# Antibody mutations against a DUF296 protein

A phenylalanine on a strand offers its aromatic ring amid a site rich in charged side chains. The target is a DUF296 domain-containing protein from a candidate division WOR-3 bacterium, and the binder is an antibody Fv.

Target sequence: MEIKKINSELFFIRLEKNEEIINSLKDFATKNKIKGAFFWGIGAGKDFLIGYYDLKKKKYLKRKIKKECEIVSFLGNISHGKNEIFVHTHIIIADKNFKIFGGHLFSAFVSVTLEIFLSKIKIKLKRQPFPEIGLNLITFKKYHQ

Starting antibody: VH: EVQLVESGGGLVQPGGSLRLSCAASGFTLSDYIMHWVRQAPGKGLEWVASIFPIKDYTSYADSVKGRFTISADTSKNTAYLQMNSLRAEDTAVYYCAREFSNGLAYWGQGTLVTVSS VL: DIQMTQSPSSLSASVGDRVTITCRASQSIYSSLAWYQQKPGKAPKLLIYSASSLDSGVPSRFSGSRSGTDFTLTISSLQPEDFATYYCQQRYTTRATFGQGTKVEIK

Predicted starting complex, target first:
């Protein structure tokens, strides 16, 4: 990965071919002690695992897309749970026939390049479990069950 | 923080079997690429196998393919290396490691496997 | 598989010397190269990732560089604690291959 600190609050990150996208951002956040962030990017990827959250079942419906695709939209945030960093990402991709797929991104690899701009958030973004939803959500309030 | 603890090493006869465990804490193991790397006495590092549990990906070195199986149990936050048809050349310290930016930043202390009659 | 050819196999140096270790990949791996330090009886320690990025807590006397398929680890002023074996490793492919290692010994 190539990293450029543009200013105290903004980074440019370029991921190279065969880098895993989600773990690369987790690694960046760990190395740079990121308290919270919002990011966006464009590029090309392969081997996508995307999901749709079924609230009734409290589980993701998952779909694998192995082929190379354009990454048309890549948006997310970085936050902290009790013992881990969360890179919460939604993606829109297009294949060579211009078919569109989208959802929650669990994993993908870069096929050509992925160009990311990341804005730091000055406070620590914390996630807590919300049992009625079945997800760890960003909150600024103490959650009582 | 991030900790990896290998166990299950020991003395085993040629042709025997052994299962190594890598217990992880401080992160969700299934979200990361995990590796087994071995080092024979007085020799260099040799990559053995990797697993990416969230995608059901596994990969093996040619020297162990068909004999070794890497797996993960997400409920126990543990990776495994099942070693079958062991040979003298499999004698090594076996490390588990978690990937970080295509490098291996987090290592266990290793577990010794000795294959000897 | 991608072959990582590491040079030299061993070297002798004095405290304060500038030490250079090289690693050549058999094909392009972009910047997907890491450097490790290993002391006897210890697990390897990551020094450099992405060819030139220092891992947290690694002294600034360590540096990594890339020229095509040639990669260099440099120690600008060797310290007593730097006597160890050094390995390069590629993870451009899912088959993460290591160089054979370079032993740095006190002269």
């Amino acid at each position: 990965m190539e990293i450029k600190k543009i200013n105290s609050e903004l980074f440019f990150i370029r991921l190279e071919k065969n880098e895993e996208i989600i773990n690369s951002l987790k690694d960046f956040a760990t190395k740079n002690k990121i308290k919270g962030a919002f990011f966006w990017g464009i590029g090309a990827g392969k081997d996508f695992l995307i999901g749709y959250y079924d609230l009734k079942k409290k589980k993701y419906l998952k779909r694998k897309i192995k082929k190379e695709c354009e990454i048309v939209s890549f948006l997310g945030n970085i936050s902290h749970g009790k013992n881990e960093i969360f890179v919460h990402t939604h993606i829109i991709i297009a294949d060579k026939n211009f078919k569109i797929f989208g959802g929650h991104l669990f994993s993908a690899f870069v096929s050509v390049t992925l160009e990311i701009f990341l804005s730091k958030i000055k406070i620590k973004l914390k996630r807590q479990p919300f049992p009625e939803i079945g997800l760890n959500l960003i909150t600024f309030k103490k959650y009582h069950q | 923080e991030v900790q990896l603890v290998e166990s299950g090493g020991g003395l085993v006869q040629p042709g025997g079997s052994l299962r190594l465990s890598c217990a992880a804490s401080g992160f969700t193991l299934s979200d990361y690429i995990m590796h087994w790397v071995r080092q024979a006495p007085g020799k260099g590092l040799e990559w053995v196998a990797s697993i990416f549990p969230i995608k059901d990906y596994t990969s093996y070195a040619d020297s162990v393919k068909g004999r070794f199986t890497i797996s993960a149990d997400t409920s126990k936050n543990t990776a495994y290396l099942q070693m079958n048809s062991l040979r003298a050349e499999d004698t090594a310290v076996y490390y588990c490691a978690r990937e970080f930016s295509n490098g291996l930043a987090y290592w266990g202390q290793g577990t010794l496997v000795t294959v000897s009659s | 598989d991608i072959q990582m050819t590491q040079s030299p196999s061993s070297l002798s140096a004095s405290v304060g010397d500038r030490v250079t270790i090289t690693c050549r990949a058999s094909q392009s791996i972009y910047s997907s190269l890491a450097w490790y330090q290993q002391k006897p009886g210890k697990a390897p320690k990551l020094l450099i990732y992405s060819a030139s990025s220092l891992d947290s807590g690694v002294p600034s006397r360590f540096s990594g560089s890339r020229s095509g398929t040639d990669f260099t680890l440099t120690i600008s002023s060797l310290q007593p604690e730097d006597f160890a074996t050094y390995y390069c490793q590629q993870r451009y492919t899912t088959r993460a291959t290591f160089g054979q290692g370079t032993k740095v010994e006190i002269k």

That phenylalanine is Phe109. Antibody residues are marked heavy-chain or light-chain, and unmarked residues belong to the target. Numbering is sequential along each chain. All structures and binding effects here are inferred by computation, not observed in experiments. Each mutant is made from and compared with the incumbent, the best design so far.

1. What does heavy-chain F52Y/light-chain Y30I do, given that the phenylalanine rests against Glu20, Ser107 and Phe109, and the tyrosine against Lys17? Predicted binding is far weaker, so the starting design stays. The mutant cannot be placed reliably on the target. An added hydroxyl or a lost ring could be responsible.

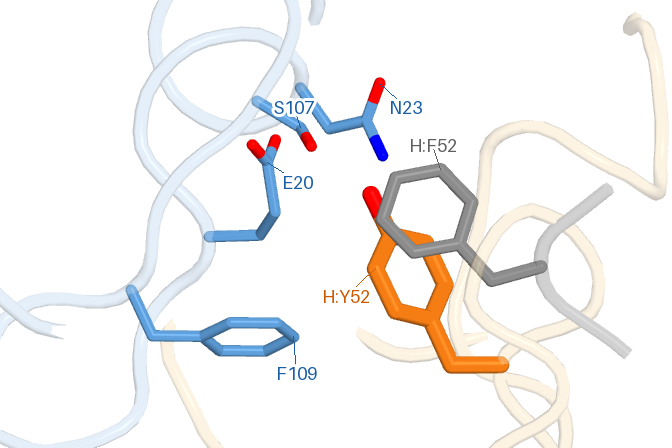
Heavy-chain F52Y, old side chain gray and new orange, with target Glu20, Asn23, Ser107 and Phe109 in blue. The close-ups each come from a single predicted structure, whose polar contacts are dashed; a bond that most other predictions lack is treated as absent in the text.

2. Heavy-chain Ile54 touches Phe106, while light-chain Tyr92 lies against Asn18 and makes a backbone hydrogen bond to it. How does I54T/Y92W fare? It is expected to hurt greatly and is discarded. No dependable binding arrangement emerges. Threonine may give up useful nonpolar contact, or tryptophan may be too bulky.

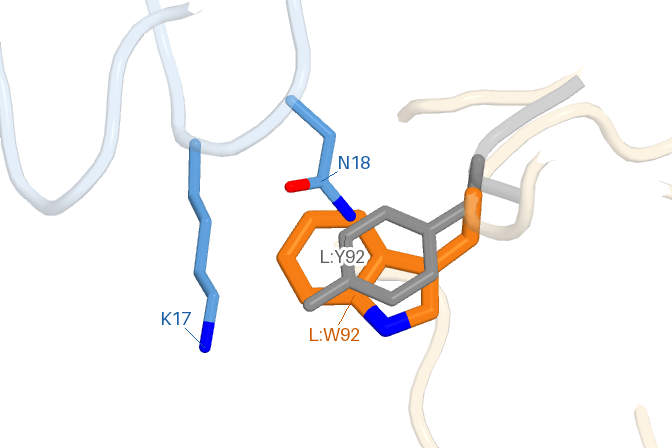
Light-chain Y92W beside target Lys17 and Asn18.

3. What follows from heavy-chain F52T/light-chain S31Y, which replaces the ring beside Phe109 and a serine hydrogen-bonded to Glu16? The mutant is a much poorer predicted binder and is dropped. Its placement is uncertain, so lost aromatic packing and crowding near Glu16 are only possible explanations.

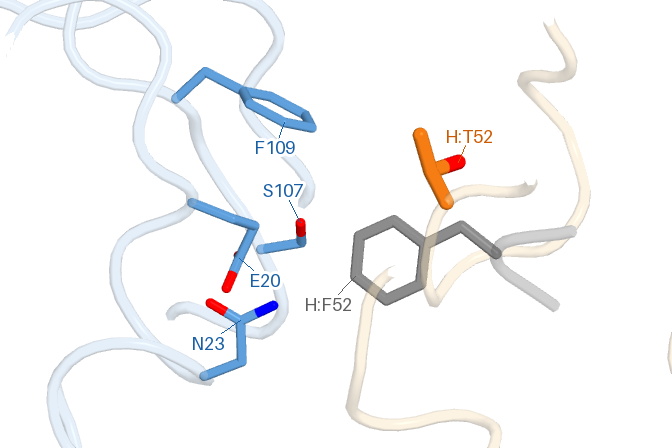
Heavy-chain F52T with target Glu20, Asn23, Ser107 and Phe109.

4. Heavy-chain Ser101 grazes Met1, Glu19 and Asp27, and light-chain Tyr30 meets Lys17. What happens when S101K/Y30D charges both positions? The pair is predicted to be severely damaging, and the incumbent stands. Although each new charge has an opposite charge nearby, no convincing complex forms in the model. Charge matching may count for little if shape or desolvation is unfavorable.

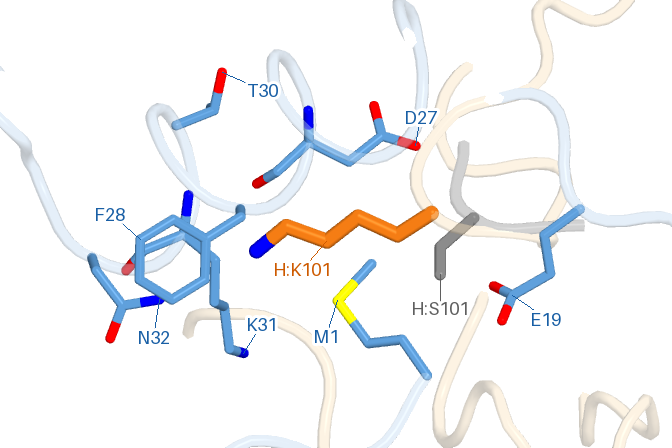
Heavy-chain S101K among target residues including Met1, Glu19 and Asp27.

5. How does light-chain S50N/Y92F compare, altering a serine that brushes Met1 and the tyrosine on Asn18? Predicted binding is stronger, and this mutant becomes the incumbent. The new asparagine settles against Met1. The phenylalanine keeps the Asn18 contacts, whose backbone hydrogen bond needs no ring hydroxyl, and also reaches Lys17. Closer packing plausibly explains the gain, though neither mutation is tested alone.

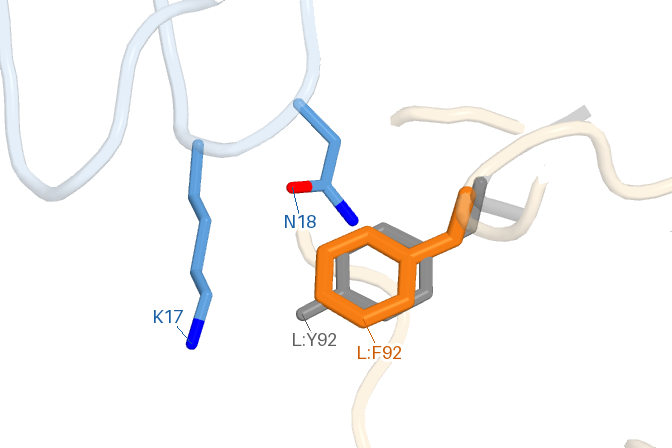
Light-chain Y92F beside target Lys17 and Asn18.

6. What comes of heavy-chain F52Y/I54F, which enlarges both the phenylalanine beside Glu20, Ser107 and Phe109 and the isoleucine on Phe106? It is far inferior by the score and is set aside. Its position on the target is unresolved. This part of CDR-H2 may have little room for extra bulk.

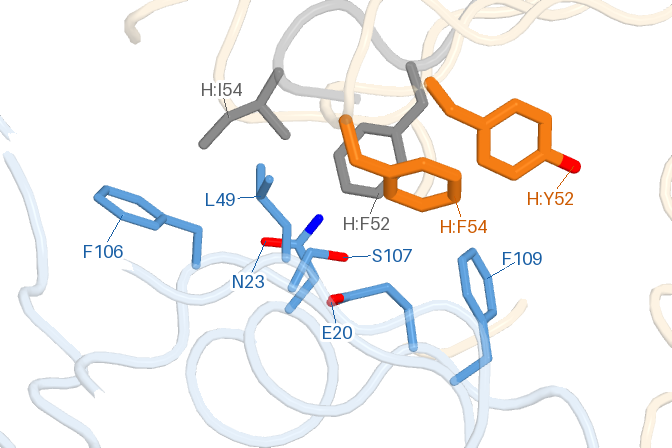
Heavy-chain F52Y/I54F with target Glu20, Asn23, Leu49, Phe106, Ser107 and Phe109.

7. In the incumbent, heavy-chain Ser101 makes a backbone hydrogen bond to Asp27, and light-chain Arg91 skims Asn18 and Phe109. What is the effect of S101N/R91K? Predicted binding is much weaker, so neither mutation is kept. The asparagine touches Asp27 without that hydrogen bond, and the lysine has no consistent target contact. The lost bond may matter, or the arginine may have supported the loops indirectly.

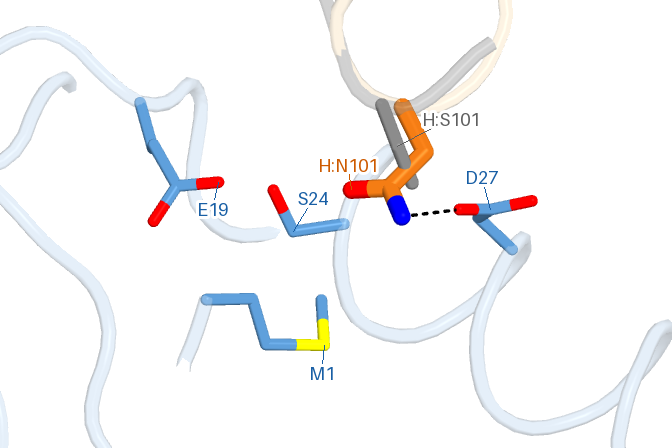
Heavy-chain S101N with target Met1, Glu19, Ser24 and Asp27.

8. Heavy-chain Lys55 hydrogen-bonds to the Asp47 backbone and touches Ser107, while heavy-chain Asn102 just reaches Glu19. What does K55Q/N102Q bring? It is predicted to be advantageous, and both mutations carry forward. Heavy-chain Gln55 keeps the Asp47 bond, adds a backbone hydrogen bond to Lys64 and a hydrogen bond to Ser107, and lies against Ser107 and Phe109. Heavy-chain Gln102 rests on Glu19. Glutamine's reach and its ability to both donate and accept hydrogen bonds may outweigh the packing lost between heavy-chain Phe52 and Ser107 and between light-chain Asn50 and Met1.

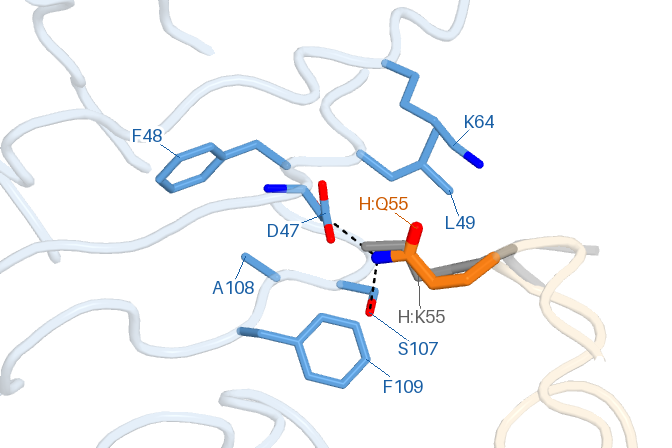
Heavy-chain K55Q among target residues including Asp47, Lys64, Ser107 and Phe109.

9. How does heavy-chain T28H/Y32V perform, replacing a threonine with no lasting target contact and a tyrosine on Asn23? It is predicted to be tolerated, with about the same standing, and the incumbent remains. The histidine hydrogen-bonds to Glu84, while the smaller valine hardly reaches Asn23. The gain and loss may cancel.

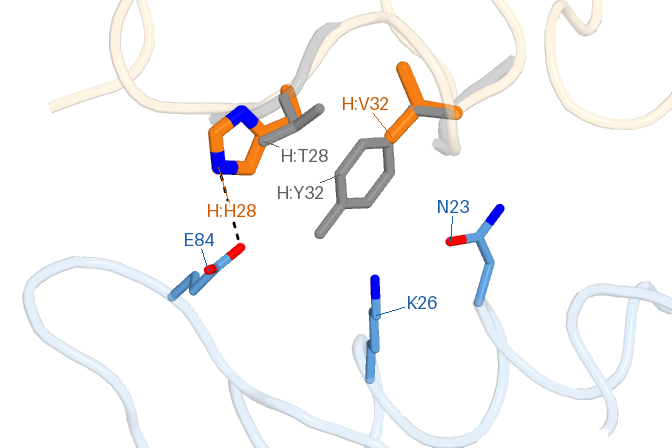
Heavy-chain T28H/Y32V with target Asn23, Lys26 and Glu84.

10. Heavy-chain Tyr57, initially on Asp47, now has no persistent target contact, and heavy-chain Gln102 touches Glu19. What results from Y57W/Q102Y? It is expected to hurt badly and is rejected. The tryptophan only brushes Phe109, and the tyrosine stays on Glu19. Elsewhere, heavy-chain Arg98 gains a salt bridge to Asp27 and heavy-chain Phe100 meets Lys31, but light-chain Leu54 loses its backbone hydrogen bond to Lys31. These exchanges do not readily explain so large a decline.

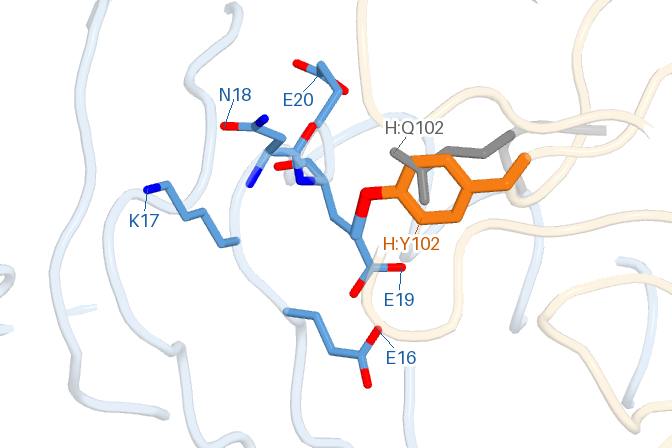
Heavy-chain Q102Y beside the target stretch from Glu16 to Glu20.

11. What about heavy-chain F52E/S101Y, which changes the ring against Glu20 and Phe109 and the serine bonded to Asp27? This is a far poorer predicted binder, and it goes no further. No trustworthy placement is found. Glutamate might sacrifice packing and repel Glu20, while tyrosine might crowd CDR-H3.

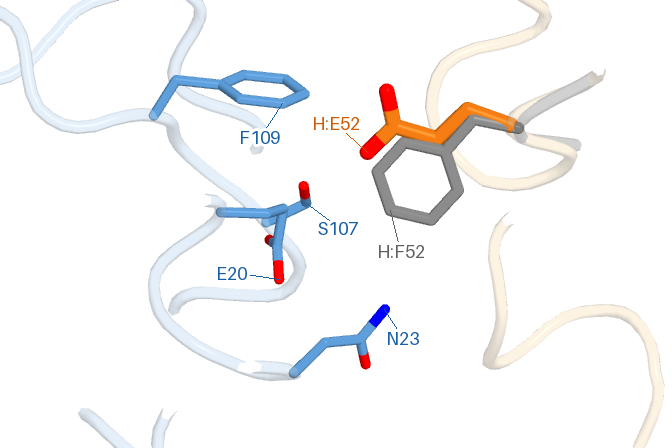
Heavy-chain F52E with target Glu20, Asn23, Ser107 and Phe109.

12. Neither heavy-chain Tyr57 nor light-chain Ser53 holds a stable target contact. Where does Y57R/S53I land? It is superior by the score and takes over as incumbent. The arginine forms a salt bridge with Asp47 and leans on Phe109, the isoleucine grazes Ile3 and Lys31, and light-chain Asn50 regains Met1. Arginine's long, positively charged side chain seems suited to an acid beside an aromatic ring, although the isoleucine may contribute too.

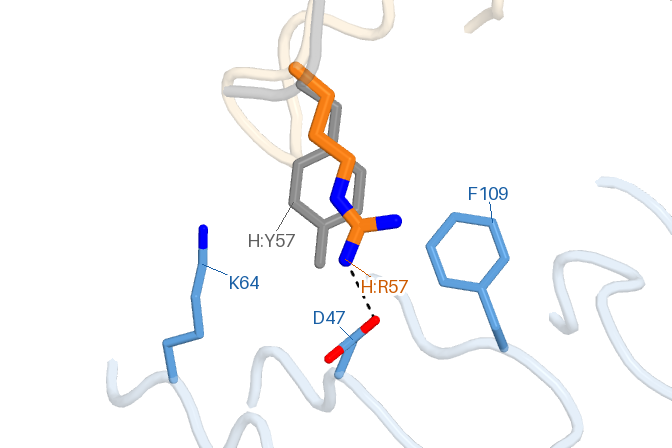
Heavy-chain Y57R with target Asp47, Lys64 and Phe109.

13. What does light-chain Y30E/Y49N do, replacing a tyrosine on Glu16 and Lys17 and a framework tyrosine that skims Lys31? Predicted binding is far weaker, leaving the incumbent in place. The glutamate touches Lys17 and forms a salt bridge with it, but leaves Glu16. Heavy-chain Tyr32 and heavy-chain Arg98 engage Asp27, and heavy-chain Ile33 meets Phe109. However, heavy-chain Phe100 leaves Thr30, and backbone hydrogen bonds vanish between heavy-chain Ser101 and Asp27 and between light-chain Ser31 and Glu16. The new contacts apparently cannot repay these losses.

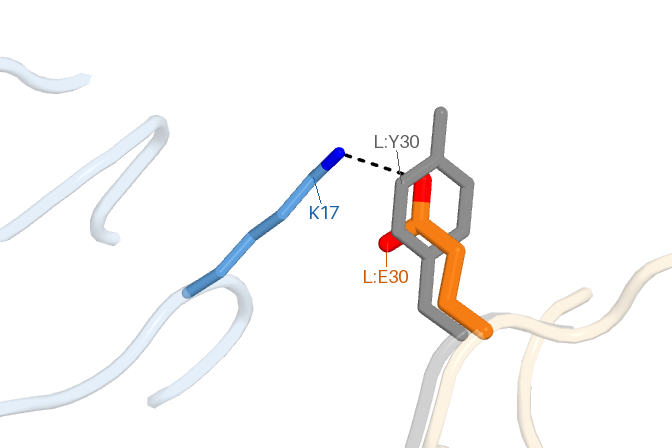
Light-chain Y30E beside target Lys17.

14. Heavy-chain Ile54 now lightly touches Leu49, Phe106 and Ser107, and light-chain Ser31 hydrogen-bonds to Glu16. How does I54L/S31N turn out? Predicted binding is essentially unchanged, and the mutant is not adopted. Leucine fits against Leu49 and Ser107, while asparagine preserves the Glu16 bonding and adds packing there. Both mutations retain the original chemical character, which probably explains the tolerance.

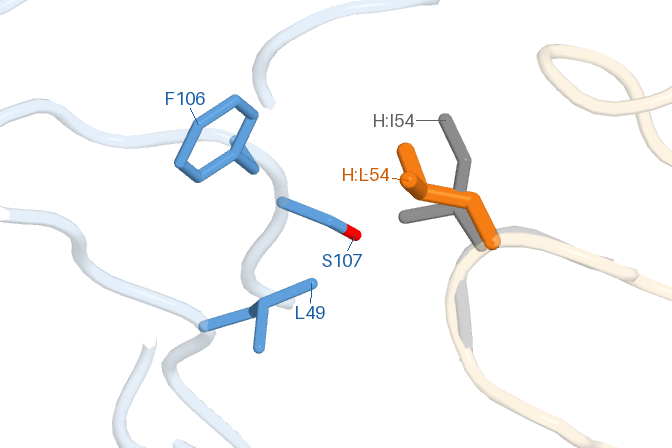
Heavy-chain I54L with target Leu49, Phe106 and Ser107.

15. What happens with heavy-chain R57Y/Q102H, which exchanges the arginine on Asp47 and Phe109 and the glutamine on Glu19? It is predicted to be very damaging and is not retained. The tyrosine has no sustained target contact, the histidine still touches Glu19, and the antibody shifts on the target. Losing the salt bridge is a likely cause, though histidine may share the blame.

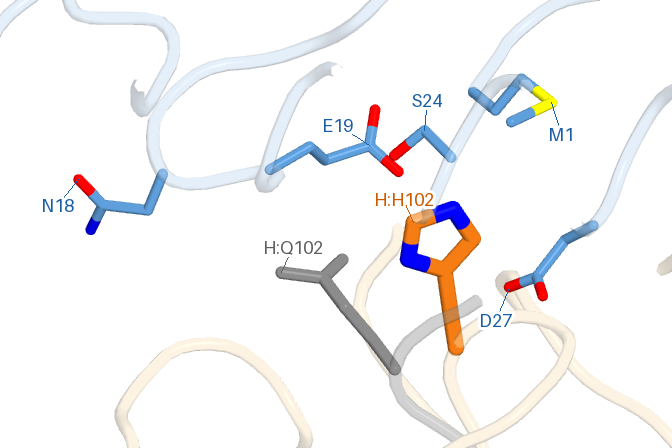
Heavy-chain Q102H with target Met1, Asn18, Glu19, Ser24 and Asp27.

The best design overall is mutant 12, a far better predicted binder than the start, with a confidently modelled interface. It carries heavy-chain K55Q/Y57R/N102Q and light-chain S50N/S53I/Y92F.

Final antibody: VH: EVQLVESGGGLVQPGGSLRLSCAASGFTLSDYIMHWVRQAPGKGLEWVASIFPIQDRTSYADSVKGRFTISADTSKNTAYLQMNSLRAEDTAVYYCAREFSQGLAYWGQGTLVTVSS VL: DIQMTQSPSSLSASVGDRVTITCRASQSIYSSLAWYQQKPGKAPKLLIYNASILDSGVPSRFSGSRSGTDFTLTISSLQPEDFATYYCQQRFTTRATFGQGTKVEIK

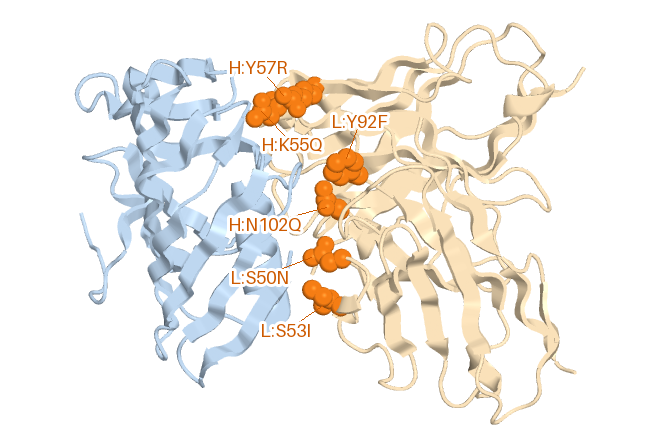
The final complex, target pale blue and antibody pale orange, with side chains that differ from the start as orange spheres.

Because mutations come in pairs, preferences at single positions remain inferences. Around Phe109, the predictions favor phenylalanine at heavy-chain 52, a hydrogen-bonding glutamine at heavy-chain 55, and an arginine at heavy-chain 57 that also pairs with Asp47. Along the helix, they favor a design in which heavy-chain Asp31 pairs with Lys26, heavy-chain Phe100 covers Asp27 and Thr30, and the small heavy-chain Ser101 and light-chain Leu54 make backbone hydrogen bonds to Asp27 and Lys31, respectively.

On the loop from Glu16 to Glu19, the favored residues are tyrosine at light-chain 30, phenylalanine at light-chain 92, serine or asparagine at light-chain 31, and glutamine at heavy-chain 102, with light-chain Asn50 reaching Met1. The predictions argue against replacing heavy-chain Phe52, heavy-chain Ser101 or light-chain Tyr30, and against rings at heavy-chain 102. They also caution against trading established packing and backbone hydrogen bonds for a new salt bridge.